The target was a sulfurtransferase from Hahellaceae, and the sequence used may be only one domain of it. The binder was a nanobody of 113 residues. Both chains are numbered sequentially from their first residue, so the nanobody numbers do not follow an antibody scheme.

Target sequence: MARTEFPTDKEGFLRDTRDWSESVAHELARAGSIELDPPRLKLLVAARDYYDQYGQAPLARSFVRHCQQQDPAVSSMTLMQYFPPSSQAGSSIKQICRIAGLPKPPGCL

Starting design: QVQLVESGGGLVQPGRSLRLSCAASGYTISNKRMAWYRQAPGKQRELVASIFSPELIEYADSVKGRFTISRDNGKNTVYLQMNSLKPEDTAVYYCNVPSRNYWGQGTQVTVSS

In silico complex, binder last:
């Protein structure tokens, strides 16, 4: 019915990762003109699994290796296919972390 | 003190059903991927099913169409409905939080005449 309000910073990152839910993920994705489908959602859940395990947002190489534990076909090209880099949206991993409700990746300003 | 406690296992005849439950404590399962694994004697542990949401569920090929994973986040519990059981389904079934590598003690399911 009514949308849940969730505070974000100027770049659209959740201020509190505990506000995240699947419905919030859909809203964050739409703000970047992305419609979430099962493959994209799977990548977001993998990113949150990574964060839950290691306590920090993943960098692209670490994330690809993490995903490959379950799906060896995942590559950096997979990330770019689903979350195309642009000057507006940033790198694929930055977009993934934003939509997954995680902090900005280390070294990604 | 995270605990995952499985229940609902038992001895049943082929073709019958069982419903497994996994009650989690010390860990909130909402917005977390949850899984069931099984291990038969002398075999490697294998994924049976995983769930994040109704839109993101995975099953092992050997159980598709017969098993259904579900969750009740309000009860902090995951379920595995196992229909049309076969002797090949005989195993210890484990609840698992993949992101943290948390495991329950397991519940025995035996399908035998």
């Amino acid at each position: 019915m009514a949308r849940t309000e969730f505070p974000t910073d100027k770049e659209g990152f959740l201020r509190d990762t505990r506000d995240w839910s699947e419905s919030v993920a859909h809203e964050l994705a739409r703000a970047g003109s992305i419609e979430l489908d099962p493959p994209r959602l799977k990548l977001l859940v993998a990113a949150r699994d990574y964060y839950d395990q290691y306590g920090q947002a993943p960098l692209a190489r670490s994330f690809v290796r993490h995903c490959q534990q379950q799906d060896p076909a995942v590559s950096s090209m997979t990330l770019m296919q689903y979350f195309p880099p642009s000057s507006q949206a940033g790198s694929s991993i930055k977009q993934i972390c934003r939509i997954a409700g995680l902090p900005k990746p280390p070294g990604c300003l | 003190q995270v605990q995952l406690v499985e229940s609902g296992g038992g001895l049943v005849q082929p073709g019958r059903s069982l419903r497994l439950s996994c009650a989690a404590s010390g860990y909130t399962i909402s917005n977390k991927r949850m899984a069931w694994y099984r291990q038969a004697p002398g075999k490697q542990r294998e994924l049976v099913a995983s769930i994040f949401s109704p839109e993101l569920i995975e099953y092992a090929d050997s159980v598709k169409g017969r098993f259904t994973i579900s969750r009740d986040n309000g009860k902090n519990t995951v379920y595995l409905q196992m229909n049309s059981l076969k002797p090949e389904d005989t195993a210890v079934y484990y609840c698992n939080v993949p992101s943290r590598n948390y495991w329950g003690q397991g519940t025995q399911v035996t399908v035998s005449s």

The starting design was modelled against a mostly helical face of the target. In CDR1, Y27 hydrogen-bonded to target D52, N31 used its side chain to hydrogen-bond to the backbone of target W20, and R33 lay against V45 while forming a salt bridge with D49. In CDR2, F52 sat among target W20, E22, L41 and V45, with L56 nearby against L41, K42 and V45. S53 hydrogen-bonded to E22, E58 formed a salt bridge with K42, and E55 sat close to E22, acid beside acid. In CDR3, S99 and R100 both met D52, R100 through a salt bridge.

Everything said here about structure or binding was computed by a structure prediction model, which scored the interfaces; nothing was measured. Each design below was made from the best design so far and compared with it.

## Design 1: N31E and F52Y

The substitutions were N31E in CDR1 and F52Y in CDR2. N31 had bonded to the backbone of target W20 and rested on W20 and S21; F52 had filled the space between W20, E22, L41 and V45.

The design ranked far worse, and the starting design stayed the best so far. The model could not place the binder with confidence, so there were no new contacts to read. One likely factor is that E31 brought negative charge near target E22.

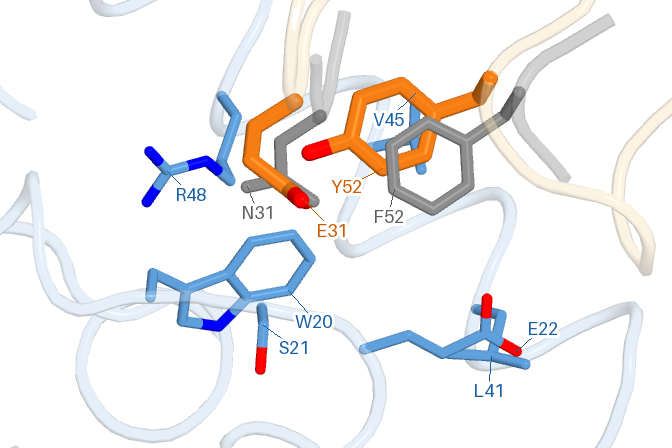
The N31E and F52Y substitutions, with old side chains in gray, new ones in orange, and target residues including W20, E22, L41 and V45 in blue. Each close-up shows one of several predicted models, with close polar atoms joined by dashes; the text goes by what most predictions agree on, which may be fewer bonds.

## Design 2: Y27N and R33N

Two CDR1 residues became asparagine. Y27 had hydrogen-bonded to target D52, and R33 had paired with D49 while covering V45.

Predicted binding was weaker, so neither substitution was kept. N27 made no lasting contact with the target, and N33 still touched V45 but had no bond to D49. Binder K32 did pick up a salt bridge with D52. Neutral asparagine cannot replace arginine's charge, which probably cost something beside D49.

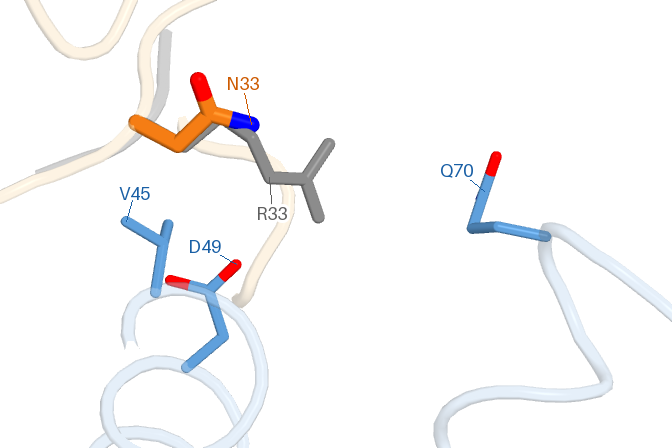
The R33N substitution, with target V45, D49 and Q70.

## Design 3: S53T and S99A

S53T added a methyl group in CDR2, and S99A removed a hydroxyl in CDR3. S53 had hydrogen-bonded to target E22; S99 had hydrogen-bonded to D52 and touched D49 as well.

The pair was predicted to be very harmful, and the best design so far did not change. No reliable placement came out of the model. Alanine cannot make the side-chain hydrogen bond that S99 had offered D52, but the two changes were not separated.

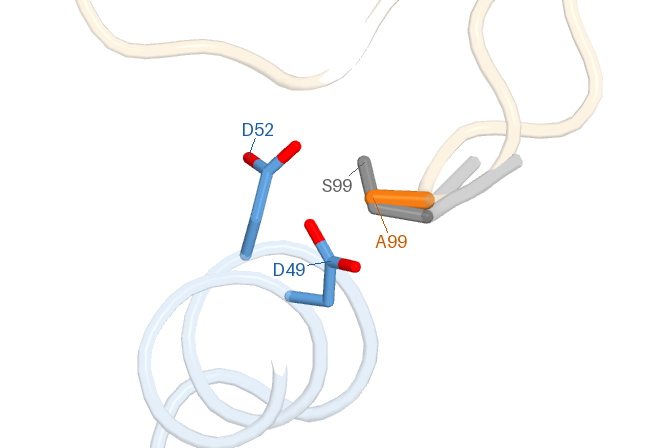
The S99A substitution beside target D49 and D52.

## Design 4: R33A and F52Y

This design combined R33A in CDR1 with F52Y in CDR2. R33 had its salt bridge with target D49 and its contact with V45, while F52 lay among W20, E22, L41 and V45.

It ranked far worse and was dropped. Again the interface was not confidently modelled. The tyrosine put a polar hydroxyl on a ring that had sat partly against greasy L41 and V45, which may have hurt, though the loss of R33's charge could equally have mattered.

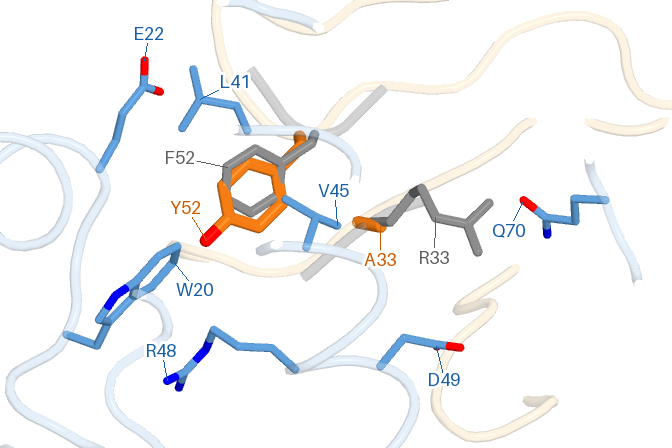
The R33A and F52Y substitutions, with target residues including W20, L41, V45 and D49.

## Design 5: N31Y and R33S

Both changes were in CDR1. N31 had held the backbone of target W20 and touched W20 and S21; R33 had reached V45 and D49.

The result ranked worse, leaving the starting design in place. Y31 still lay against W20 and S21, but the hydrogen bond was gone. S33 was left with only slight contact to V45 and D49, probably because serine is short and uncharged.

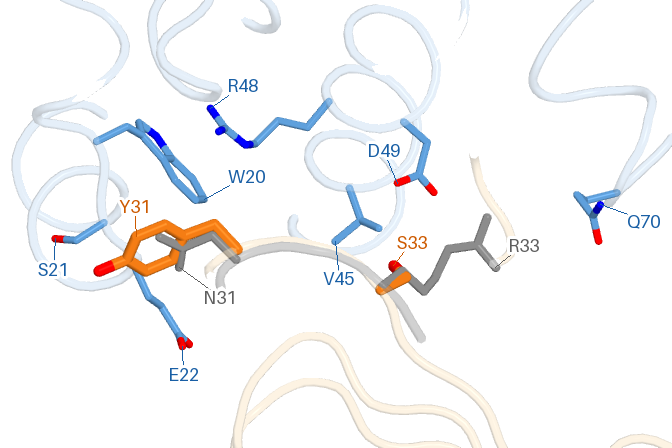
The N31Y and R33S substitutions, with target residues including W20, S21, V45 and D49.

## Design 6: Y27A and S99I

Here Y27A shortened a CDR1 side chain and S99I put a bulky, greasy one in CDR3. Both original residues had hydrogen-bonded to target D52, and S99 had also touched D49.

Predicted binding was far weaker, and neither change was carried forward. The model gave no trustworthy arrangement of the two chains. Neither new side chain can hydrogen-bond, a likely handicap next to an acid such as D52.

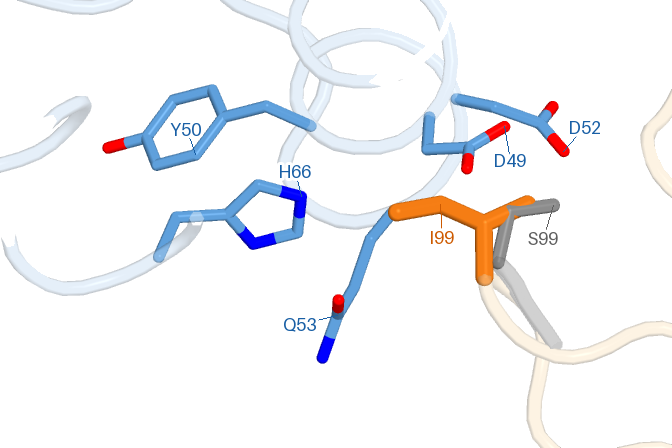
The S99I substitution laid onto the earlier design's pose, near target D49, D52, Q53 and H66.

## Design 7: R33N and S53Y

R33N returned, this time with S53Y in CDR2. R33 had contacted target V45 and D49, and S53 had hydrogen-bonded to E22.

This design ranked far worse, so the best design so far stood. Its binding position was too uncertain to interpret. Tyrosine is much larger than serine and may not have fitted beside E22, but R33N could have contributed.

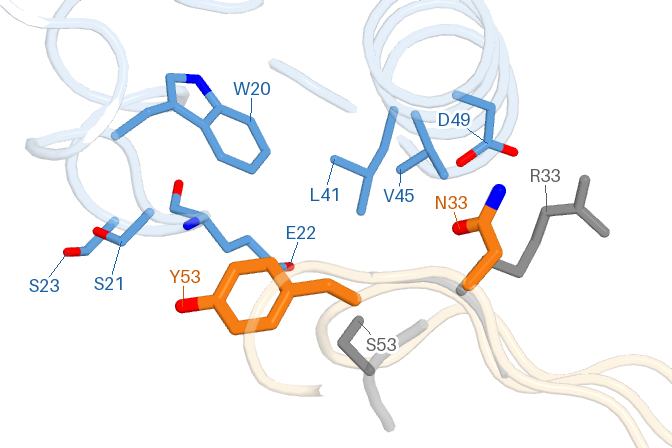
The R33N and S53Y substitutions laid onto the earlier design's pose, with target E22, V45 and D49 among the residues drawn.

## Design 8: Y27D and R33K

Y27D placed an acid in CDR1, and R33K kept a positive charge there while changing its shape. Y27 had bonded to target D52; R33 had paired with D49 and covered V45.

The combination was predicted to be severely harmful and was not kept. No confident interface was returned. An aspartate at position 27 would probably have been repelled by D52.

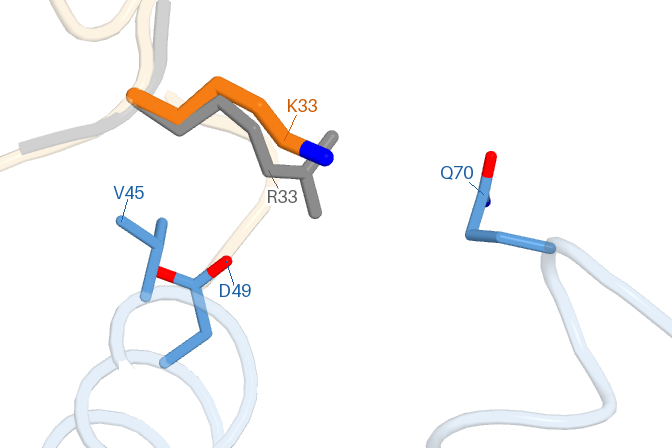
The R33K substitution, with target V45, D49 and Q70.

## Design 9: S99Y and R100K

Both substitutions fell in CDR3. S99 had touched target D49 and D52 and hydrogen-bonded to D52; R100 had formed a salt bridge with D52.

Predicted binding was weaker, and the design was set aside. Y99 reached D49, Q53 and H66, while K100 stayed against D52 without the salt bridge. N31 gained a hydrogen bond to the backbone of E22, but Y27 lost its bond to D52 and S53 its bond to E22. These lost polar contacts probably outweighed the new ones.

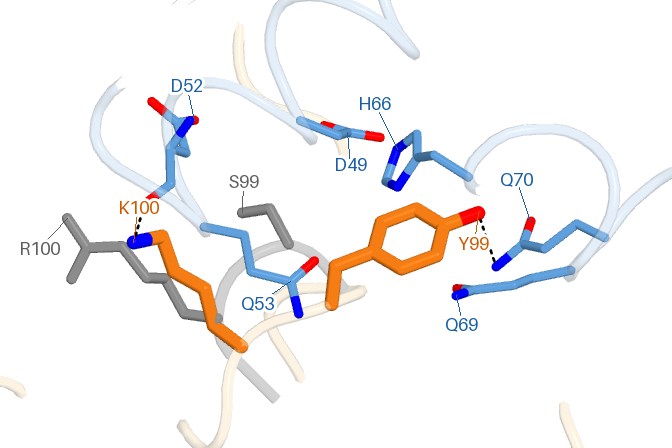
The S99Y and R100K substitutions, with target residues including D49, D52, Q53 and H66.

## Design 10: E55S and S99P

E55S swapped an acid for a small hydroxyl in CDR2, and S99P put a rigid residue in CDR3. E55 had sat close to target E22, its charge unpaired there; S99 had hydrogen-bonded to D52 and touched D49.

This design ranked better and became the best so far, so S55 and P99 were carried forward. S55 hydrogen-bonded to E22, and P99 lay against D49 and Q53. R33 gained a hydrogen bond to Q70, while Y27 lost its bond to D52. Relief of the repulsion at E22 is a likely reason, but the share owed to P99 is unknown.

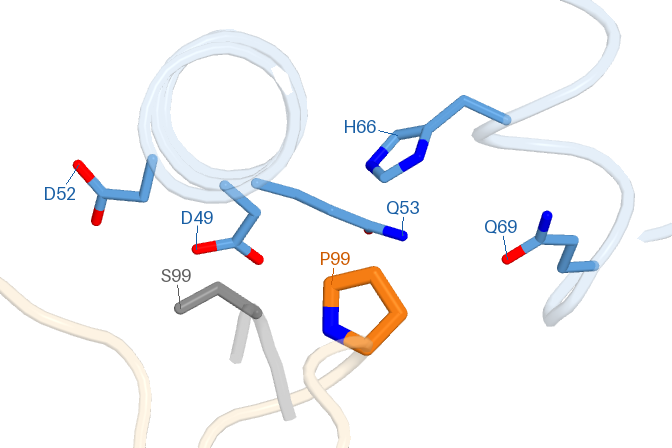
The S99P substitution, with target residues including D49, D52, Q53 and H66.

## Design 11: L56V and P99G

L56V trimmed a greasy CDR2 side chain, and P99G removed the new proline's ring. L56 had covered target L41, K42 and V45; P99 had rested on D49 and Q53.

The change was predicted to be strongly harmful, and the best design so far was retained. V56 touched only L41, and G99 had little more than a brush with Q53. R33 lost its bond to Q70, and F52 its contacts with E22 and L41. The smaller side chains probably left too little surface in contact.

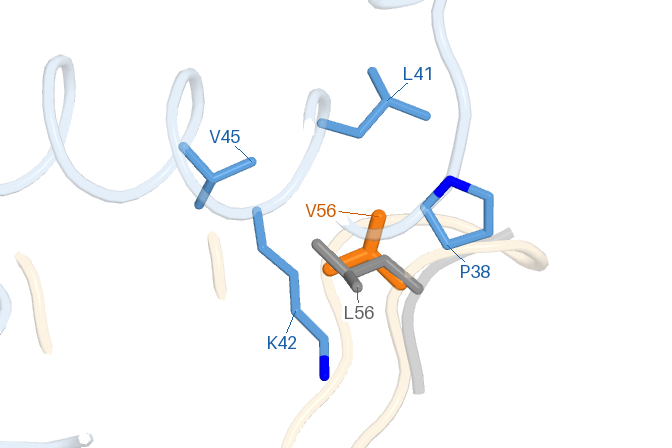
The L56V substitution, with target P38, L41, K42 and V45.

## Design 12: S53Y and E58Q

Two CDR2 residues changed. S53 had hydrogen-bonded to target E22, and E58 had formed a salt bridge with K42.

The design ranked far worse and was not adopted. The model could not settle the complex. Glutamine is close to glutamate in size but has no charge to pair with K42, a probable loss, although S53Y came with it.

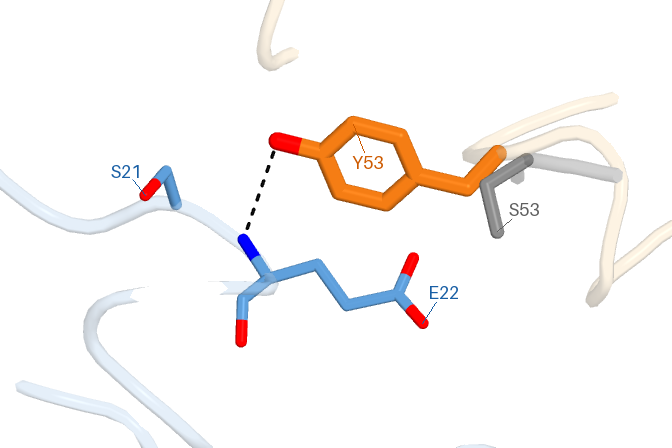
The S53Y substitution beside target S21 and E22.

## Design 13: F52L and R100N

F52L removed an aromatic ring in CDR2, and R100N a positive charge in CDR3. F52 had touched target W20, E22, L41 and V45. In the best design so far, R100 lay against D52 and hydrogen-bonded to its backbone.

Predicted binding was much weaker, so both residues were retained. Nothing dependable could be read from the modelled interface. Losing arginine's charge near D52 may have been costly, but the blame cannot be divided.

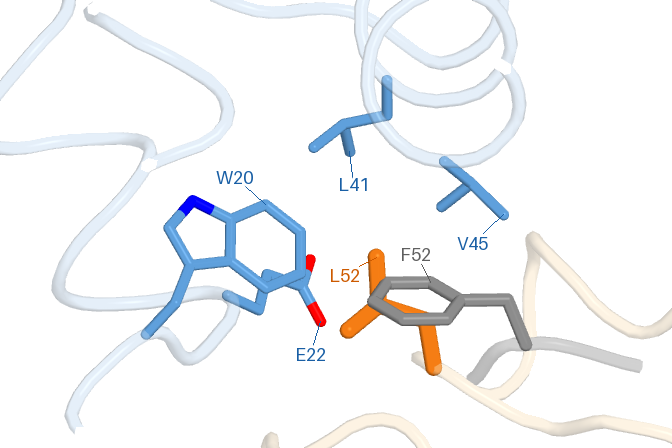
The F52L substitution, with target W20, E22, L41 and V45.

## Design 14: N31M and P98K

N31M put a flexible, greasy side chain in CDR1, and P98K a positive charge in CDR3. N31 had bonded to the backbone of target W20 and touched W20 and S21; P98 had only grazed D49.

The design ranked worse and was left behind. K98 did form a salt bridge with D52, and M31 met E22 and S23, with a backbone-to-backbone hydrogen bond to E22. But the whole binder shifted: R33 lost Q70, F52 lost L41, S53 lost its bond to E22, and E58 came near D49, acid to acid. The new salt bridge probably did not repay those losses.

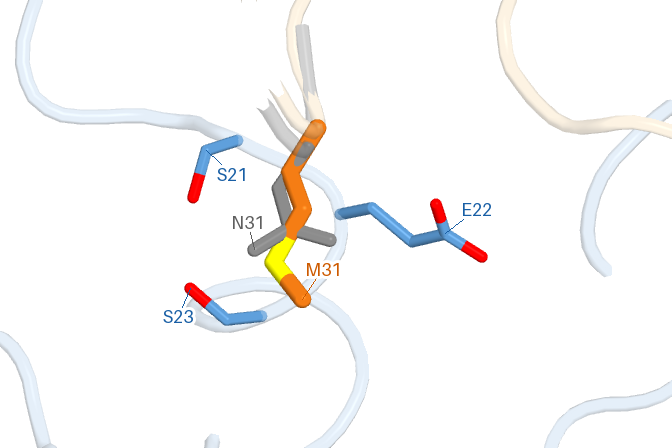
The N31M substitution near target S21, E22 and S23, with the old binder laid onto the new pose.

## Design 15: F52Y and S53R

These neighbors in CDR2 were changed together. F52 had lain among target W20, E22, L41 and V45, and S53 had hydrogen-bonded to E22.

The pair was predicted to be very harmful, and neither was kept. The model offered no firm placement. Arginine's charge could in principle suit E22, so charge alone does not explain the result; its size may have been the difficulty.

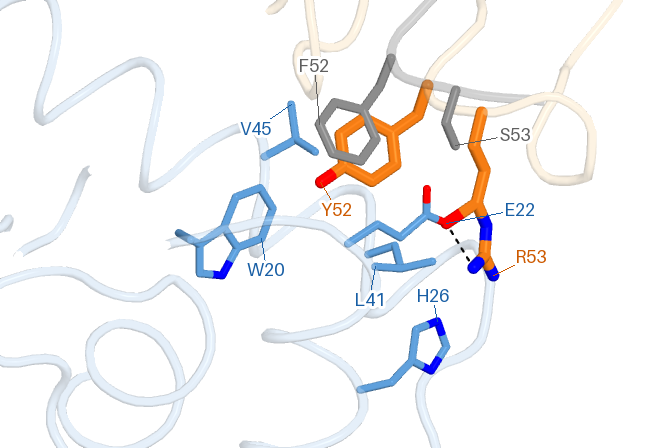
The F52Y and S53R substitutions, with target residues including W20, E22, L41 and V45.

## Design 16: F52M and P99F

F52M replaced a ring with a flexible chain in CDR2, while P99F put a large ring in CDR3. F52 had its contacts with target W20, E22, L41 and V45; P99 had touched D49 and Q53.

This version ranked far worse, and the best design so far was unchanged. Its interface remained unresolved. Methionine is greasy but not aromatic, which may matter at position 52; the effect of F99 cannot be told apart.

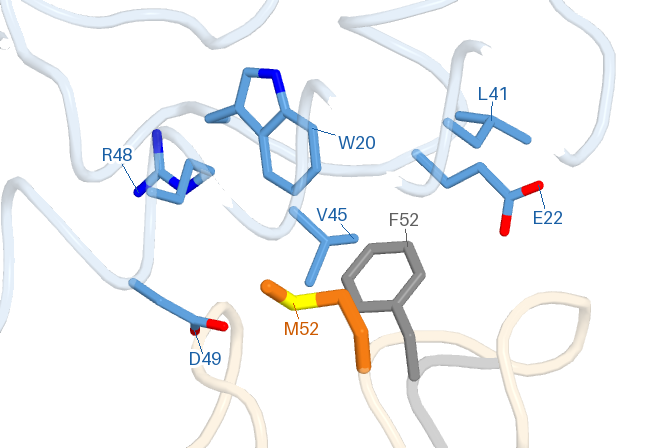
The F52M substitution, with target residues including W20, E22, L41 and V45.

## Design 17: F52L and E58Q

F52L and E58Q, each seen before with another partner, were joined in CDR2. F52 had touched target W20, E22, L41 and V45, and E58 had paired with K42.

Predicted binding fell sharply, so F52 and E58 stayed. No usable set of contacts emerged. The pair gave up both an aromatic ring and a charge opposite K42, either of which could account for the drop.

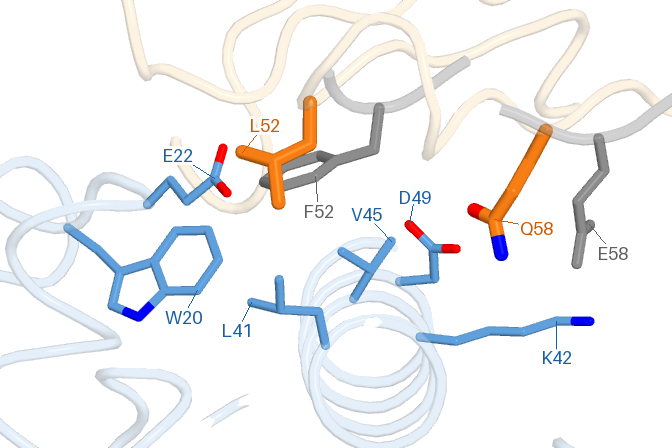
The F52L and E58Q substitutions, with target residues including W20, L41, K42 and V45.

## Design 18: F52S and P98K

F52S exchanged a large ring for a tiny polar side chain in CDR2, and P98K returned in CDR3. F52 had covered target W20, E22, L41 and V45, while P98 made only slight contact with D49.

The design ranked far worse and went no further. The model was unsure how the chains met. Serine is too small to cover the surface phenylalanine had covered, a likely reason for much of the loss.

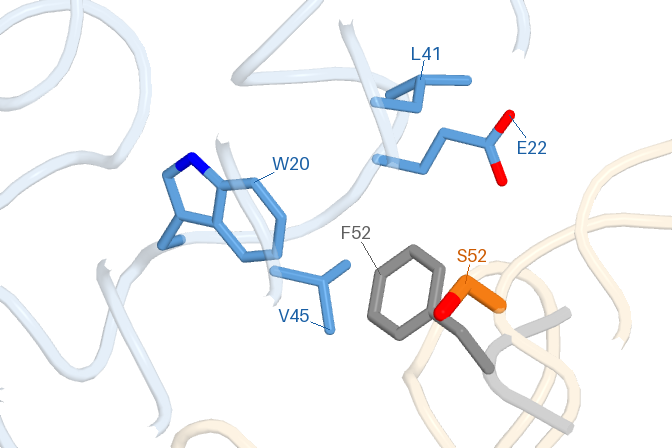
The F52S substitution, with target W20, E22, L41 and V45.

## Design 19: R33A and F52W

R33A cut back a CDR1 side chain, and F52W enlarged the CDR2 ring. In the best design so far, R33 had touched target V45 and hydrogen-bonded to Q70; F52 had lain among W20, E22, L41 and V45.

This design ranked better and became the best so far, with A33 and W52 carried forward. W52 settled against K42 and V45, and A33 made only light contact with V45. Y27 gained a hydrogen bond to D49, framework residue Y37 one to Q70, and S53 more contact with E22. N31 lost S21, L56 lost V45, and R100 lost its bond to the D52 backbone. Tryptophan's large aromatic surface probably helped, though R33A was not tested apart from it.

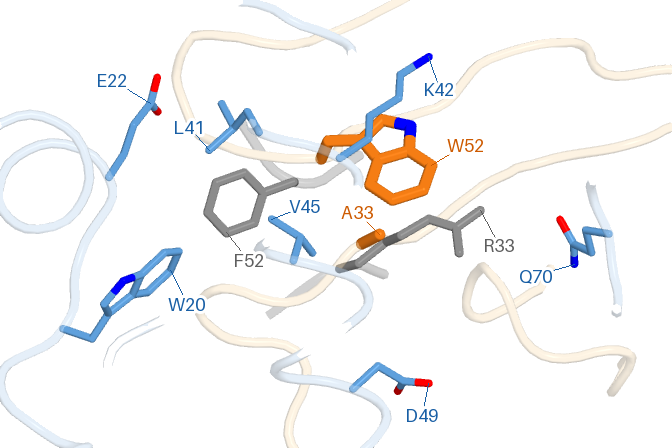
The R33A and F52W substitutions, with target residues including W20, L41, K42, V45 and Q70.

## The final design and what this target wants

The best design overall was this last one, carrying R33A, F52W, E55S and S99P. It ranked far better than the starting design, with a confidently predicted interface.

Final design: QVQLVESGGGLVQPGRSLRLSCAASGYTISNKAMAWYRQAPGKQRELVASIWSPSLIEYADSVKGRFTISRDNGKNTVYLQMNSLKPEDTAVYYCNVPPRNYWGQGTQVTVSS

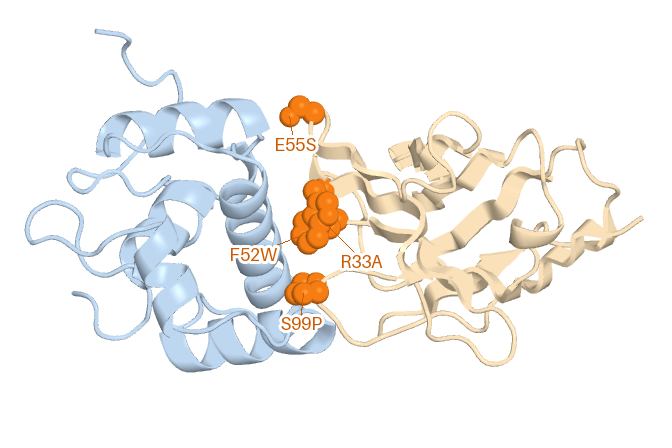
The whole final complex, with the target in pale blue, the binder in pale orange, and the side chains that differ from the start as orange spheres.

The predictions favor a binder that matches charge on this face. Target D49 and D52 want positive partners: in the final model R100 formed salt bridges with both, and K32 paired with D52. R100K ranked worse and R100N far worse, each alongside another change. Across the helix, K42 wants an acid, supplied by E58; both designs with E58Q ranked far worse.

Target E22 seems to want small hydroxyls, here S53 and S55. Threonine, tyrosine and arginine at position 53 all appeared in designs that ranked far worse, and an acid near E22 is best avoided.

Beside K42 and V45, position 52 wants a large aromatic side chain. Tryptophan was in the design that improved, while tyrosine, leucine, methionine and serine were all in designs that ranked far worse, so being aromatic was not enough. L56 should keep its length against P38, L41 and K42. A33 looked acceptable beside W52 but failed beside Y52, so it is not a safe change by itself.

At position 99 the predictions favor proline, which lay against A46, D49, H66 and C67 in the final model. Alanine, isoleucine and tyrosine did not improve on serine, nor glycine and phenylalanine on proline. Y27 and N31 are best left alone, since no replacement there ranked better, and P98K never helped. Nearly all of these substitutions were tested in pairs, so the lessons for single positions remain tentative.